# Shaping a minibinder for a bacterial BON domain protein

A phenylalanine projects from a helix of our target, a bacterial BON domain-containing protein, at a site that extends onto neighboring strands. Facing it is a three-helix minibinder of 66 residues.

Target sequence: MSVYEIRVKGHLDPRWSAWFGGLAVTNEANGETFLTGEVVDQAALFGLLSKVYDLQLTLLSVRSVETDSPTERGSKGQTEGVSSHG

Starting binder: SREERIRRYIRILRKVIKEVEEPDLLLEMLMYVESEVRESGDEEIMRMFREVRKIVLRRIAKLLAQ

Every structure and every effect on binding described here comes from computation, with nothing measured at the bench. Each variant mutates the baseline, the best binder so far.

## 1. E21K, E22P and E28L

In the binder's loop, Glu21 grazes target Val62, while Glu22 meets target Arg63 and hydrogen-bonds to the Ser64 backbone. On helix 2, Glu28 hydrogen-bonds to target Gln42. What happens when all three glutamates go?

Result: The variant ranks worse, and its placement is uncertain. Lost hydrogen bonds or a proline-constrained loop could be responsible.

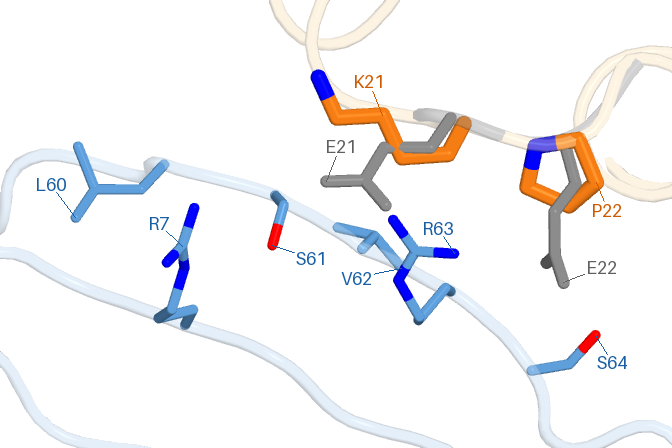
E21K and E22P near target Val62, Arg63 and Ser64, with old side chains gray, new ones orange and target residues blue. Here and below, any dashes link polar atoms that lie close in one sampled model; some don't hold up in repeat predictions, and the text doesn't count them.

## 2. R8A, Y9G and K15G

Along binder helix 1, Arg8 brushes target Ser50, Tyr9 rests on target Phe46, and Lys15 lies against target Tyr53. What does trimming all three do?

Result: It is expected to hurt, and no reliable binding mode emerges. The glycines may both remove packing and loosen the helix.

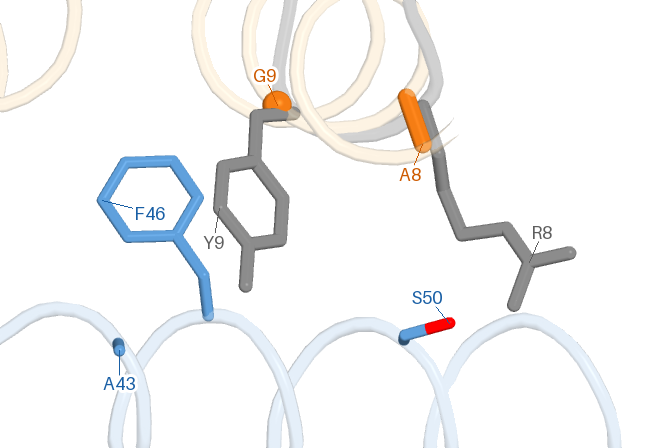
Y9G and R8A beside target Ala43, Phe46 and Ser50.

## 3. Y32N

Tyr32, on binder helix 2, covers target Gln42, Ala43 and Phe46. How does a small amide compare?

Result: The mutation is predicted to be deleterious. The complex cannot be modelled with confidence, so lost aromatic packing is only a plausible cause.

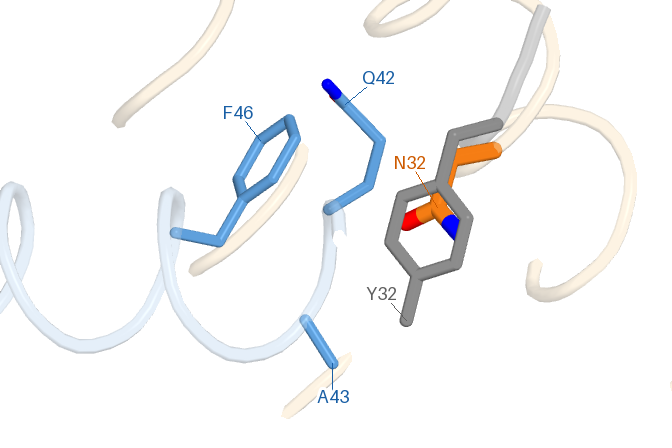
Y32N opposite target Gln42, Ala43 and Phe46.

## 4. E28Y, Y32E and V33I

Binder Glu28 and Tyr32 both touch target Gln42, and binder Val33 joins Tyr32 against target Phe46. What if acid and ring trade places while the valine grows?

Result: This variant ranks far worse, with no dependable pose. A charge beside target Phe46 may be costly, though no mutation is isolated.

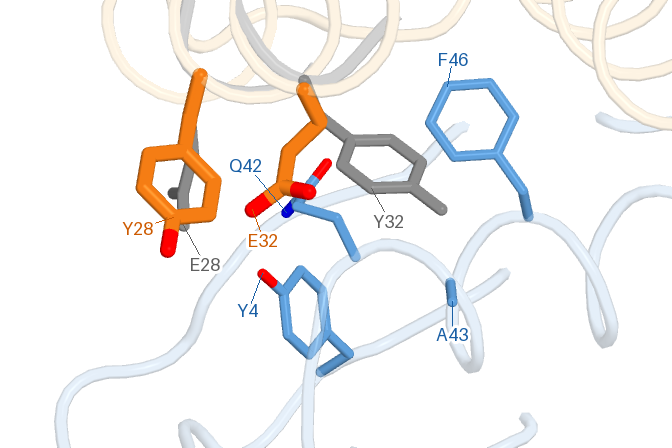
Y32E and E28Y laid onto the earlier pose, near target Tyr4, Gln42 and Phe46.

## 5. Y32S

Return to binder Tyr32, over target Gln42, Ala43 and Phe46. What does a hydroxyl without the ring offer?

Result: Serine is predicted to weaken binding. It reaches only Gln42, and binder Ile12 loses target Tyr53. The ring's broad surface seems to matter.

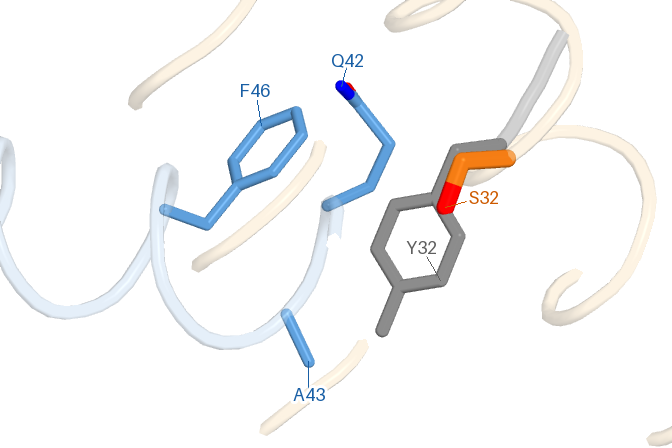
Y32S with target Gln42, Ala43 and Phe46.

## 6. V16M

Val16, on binder helix 1, sits against target Tyr53 and Leu59. How does a longer hydrophobic side chain fare?

Result: It ranks worse. The new contacts are uncertain, but methionine may crowd a space that suits valine.

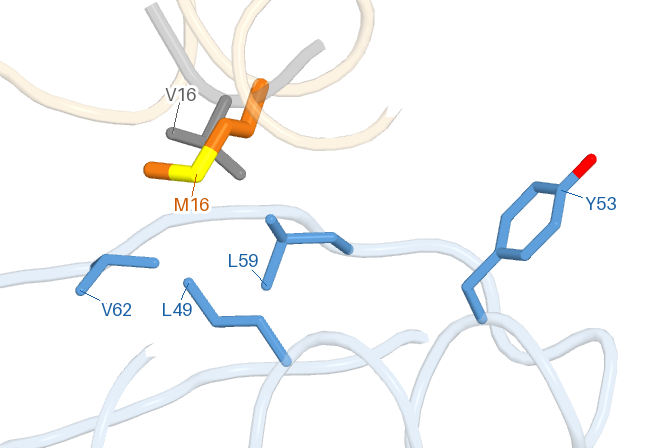
V16M among target Leu49, Tyr53, Leu59 and Val62.

## 7. L25Y, E28A and M29I

On binder helix 2, Leu25 touches target Tyr4, Val62 and Arg63, Glu28 bonds to target Gln42, and Met29 meets target Leu45 and Phe46. What follows from reshaping this face?

Result: The combination is predicted to be strongly deleterious, leaving the binder's position unresolved. Bulky tyrosine and branched isoleucine may fit poorly, and alanine cannot keep the hydrogen bond.

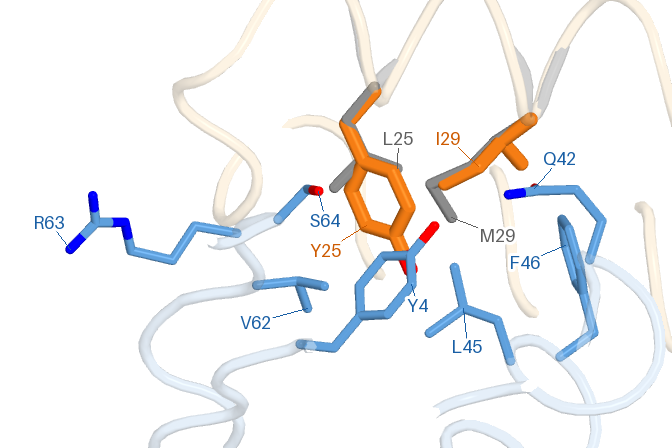
L25Y and M29I laid onto the earlier pose, near target Tyr4, Leu45, Phe46 and Val62.

## 8. L25E

Suppose only binder Leu25 changes. What does a negative charge do beside target Tyr4, Val62 and Arg63?

Result: It is predicted to be neutral, and the starting design remains the baseline. Glu25 makes no lasting contact and the binder sits differently, so this says little about tolerance for charge in the original pose.

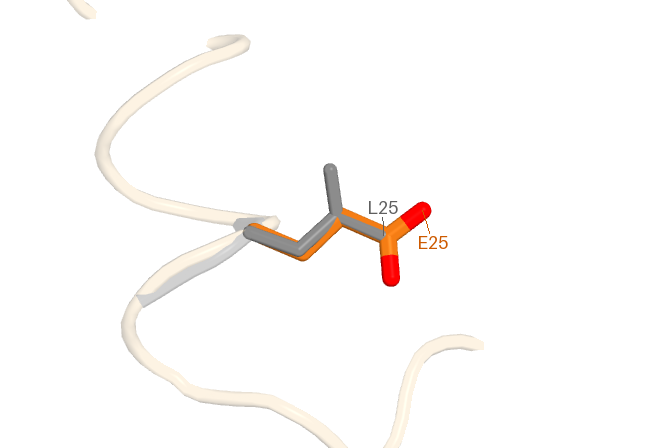
L25E with the old binder laid onto the new pose and no target residue close enough to draw.

## 9. R8F, L13A and E22H

Binder Arg8 and Leu13 skim target Ser50 and Phe46, respectively, while binder Glu22 engages target Arg63 and Ser64. How do two new rings and an alanine fare?

Result: The variant ranks far worse and yields no trustworthy pose. Leu13 might support the binder's fold, but any of the mutations could be responsible.

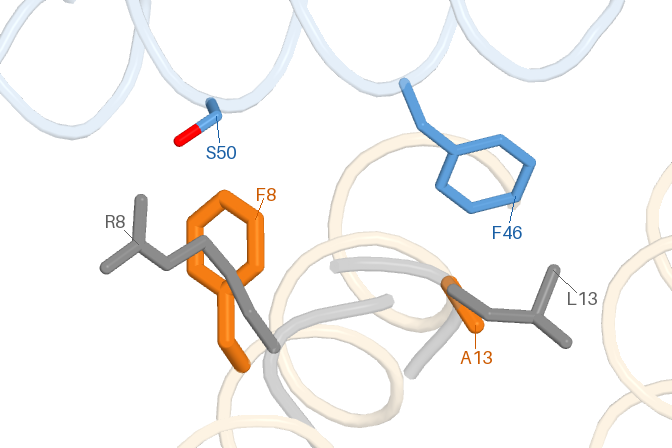
R8F and L13A laid onto the earlier pose, beside target Phe46 and Ser50.

## 10. E22Q

Binder Glu22 lies against target Arg63 and bonds to the Ser64 backbone. What if it keeps its shape but loses its charge?

Result: The mutation is predicted to strengthen binding greatly and enters the baseline. Gln22 keeps both interactions and also nestles against Ser64, although binder Val16 loses target Tyr53. An amide can donate as well as accept hydrogen bonds, which may suit this backbone better.

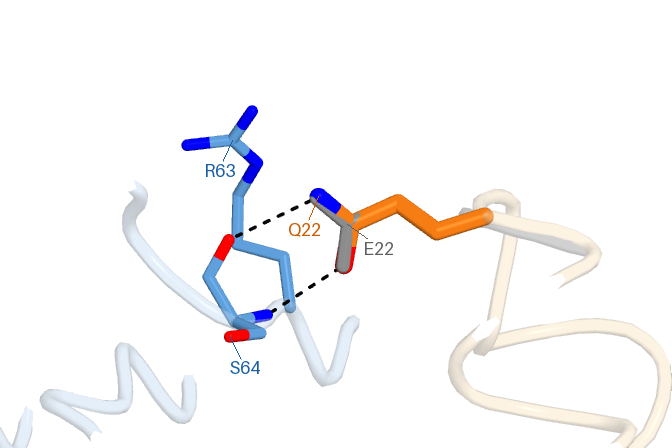
E22Q beside target Arg63 and Ser64.

## 11. I12M

Ile12, on binder helix 1, contacts target Phe46, Leu49, Ser50 and Tyr53. What does an unbranched, flexible replacement do?

Result: It is expected to hurt badly. Met12 retains only Leu49 and Ser50, suggesting that isoleucine's shape better fills the space between the target's rings.

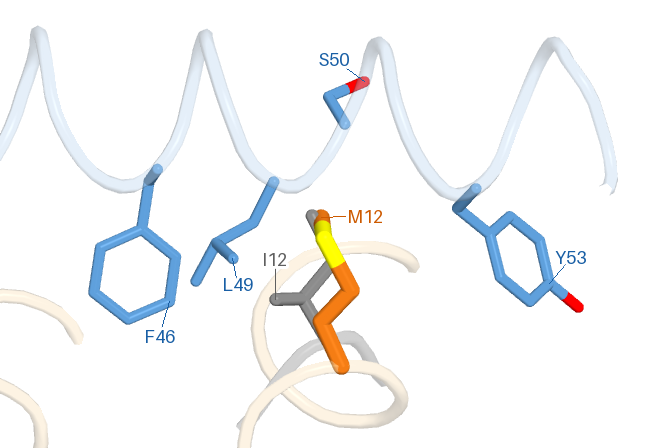
I12M among target Phe46, Leu49, Ser50 and Tyr53.

## 12. Y32F

Binder Tyr32 still covers target Gln42, Ala43 and Phe46. What about the ring without its hydroxyl?

Result: This ranks better and becomes the baseline. Phe32 has the same partners, so contacts alone do not explain the gain. Taken with asparagine and serine, it suggests that this patch prefers a nonpolar ring.

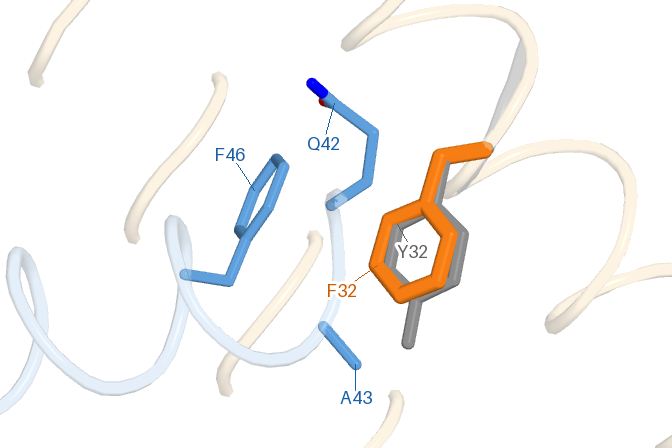
Y32F facing target Gln42, Ala43 and Phe46.

## 13. K15A

Binder Lys15 leans on target Tyr53. Do its length and charge matter?

Result: The mutation is predicted to be neutral and is not adopted. Ala15 still touches Tyr53, so a methyl group apparently suffices.

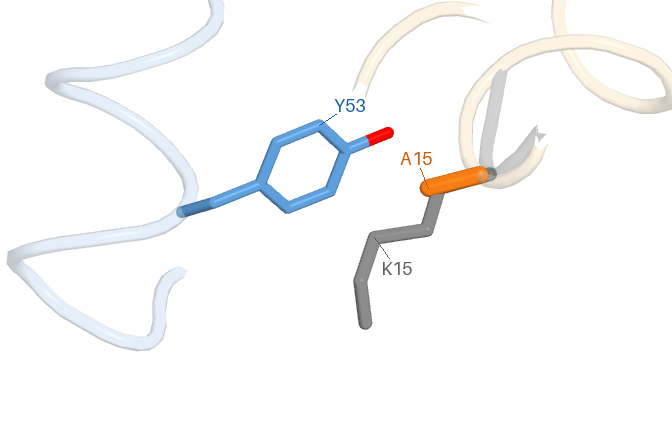
K15A next to target Tyr53.

## 14. K54P

Lys54, on binder helix 3, has no persistent target contact. What does proline do here?

Result: The ranking is about the same, and the baseline stays. Pro54 also lacks a target partner, which may explain this, although proline generally strains helices.

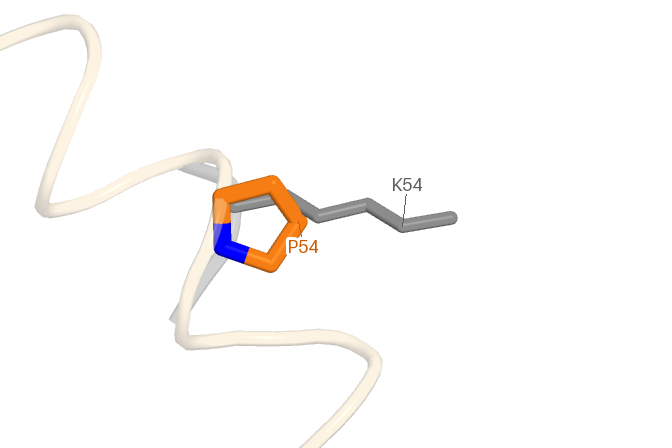
K54P, with no target residue near enough to draw.

## 15. K15A, E19Y and L64R

Binder Lys15 touches target Tyr53. Further along helix 1, Glu19 meets target Leu59, Leu60 and Ser61 and shares a backbone hydrogen bond with target Val62. Binder Leu64, on helix 3, has no regular target partner. How do these mutations fare together?

Result: They are predicted to be beneficial, and all enter the baseline. Ala15 keeps Tyr53, Tyr19 keeps everything but Ser61, and Arg64 stays off the interface. Since K15A alone is neutral, tyrosine against the leucines is a tempting explanation, but no variant isolates it.

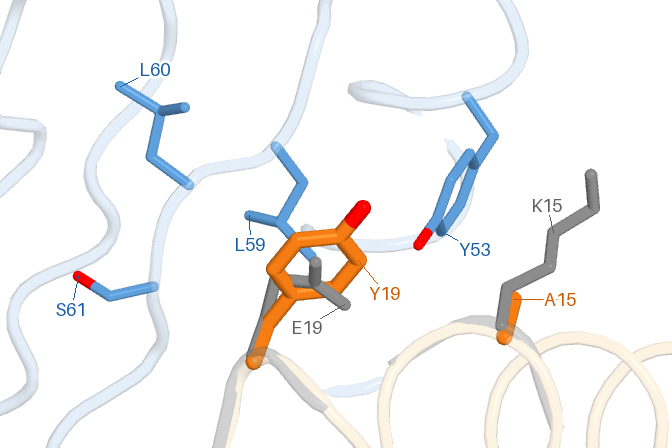
E19Y and K15A near target Tyr53, Leu59, Leu60 and Ser61.

## 16. R8H

In this baseline, binder Arg8 hydrogen-bonds to target Ser50 and forms a salt bridge with target Asp54. What changes with histidine?

Result: The predicted effect is neutral, so arginine stays. His8 loses the salt bridge but bonds to and rests against Ser50, perhaps compensating.

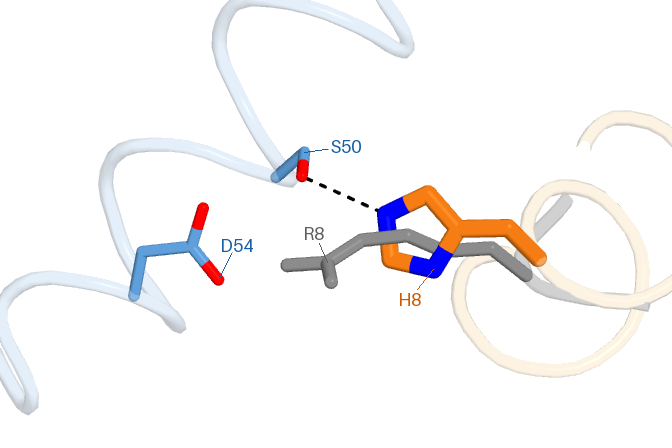
R8H beside target Ser50 and Asp54.

## 17. M29K

Binder Met29 lies against target Leu45 and Phe46. How does a similarly long chain with a charged tip compare?

Result: It ranks worse and is dropped. Lys29 keeps those contacts and hydrogen-bonds to target Tyr4 and Gln42. Meanwhile, binder Leu13 loses target Phe46, and binder Leu25 trades target Tyr4 for Ser64. Partly burying a charge and disturbing the packing may outweigh the new bonds.

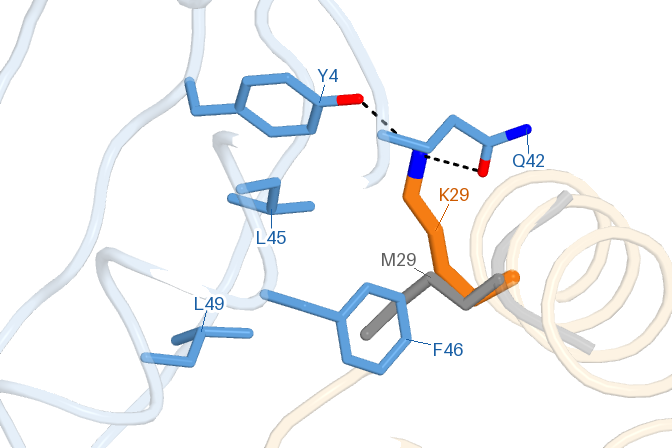
M29K among target Tyr4, Gln42, Leu45 and Phe46.

## What does this target want?

The best design is variant 15, carrying K15A, E19Y, E22Q, Y32F and L64R. It ranks far better than the start, and its interface is confidently predicted.

Final binder: SREERIRRYIRILRAVIKYVEQPDLLLEMLMFVESEVRESGDEEIMRMFREVRKIVLRRIAKLRAQ

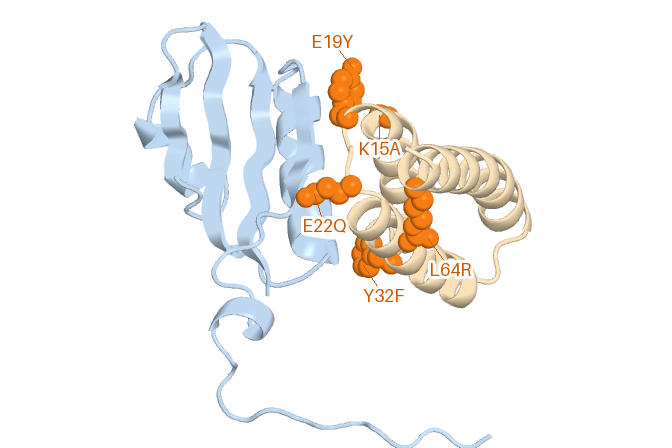
The final complex, with the target pale blue, the binder pale orange and side chains that differ from the start as orange spheres.

The predictions favor a hydrophobic collar around target Phe46, built from binder Tyr9, Ile12, Leu13, Met29, Phe32 and Val33. Single mutations support branched isoleucine at 12, an uncharged chain at 29 and a nonpolar ring at 32, along with compact valine at 16 near target Tyr53 and Leu59.

Along the target strand, the favored design makes hydrogen bonds to the backbone, from the main chain of binder Tyr19 to target Val62 and from the neutral amide of binder Gln22 to target Ser64. That amide brings the largest predicted gain. Binder positions 8 and 15 are more forgiving, accepting histidine and alanine, respectively.

The predictions argue against methionine at 12 or 16, small polar residues at 32, and lysine at 29, even though it adds hydrogen bonds.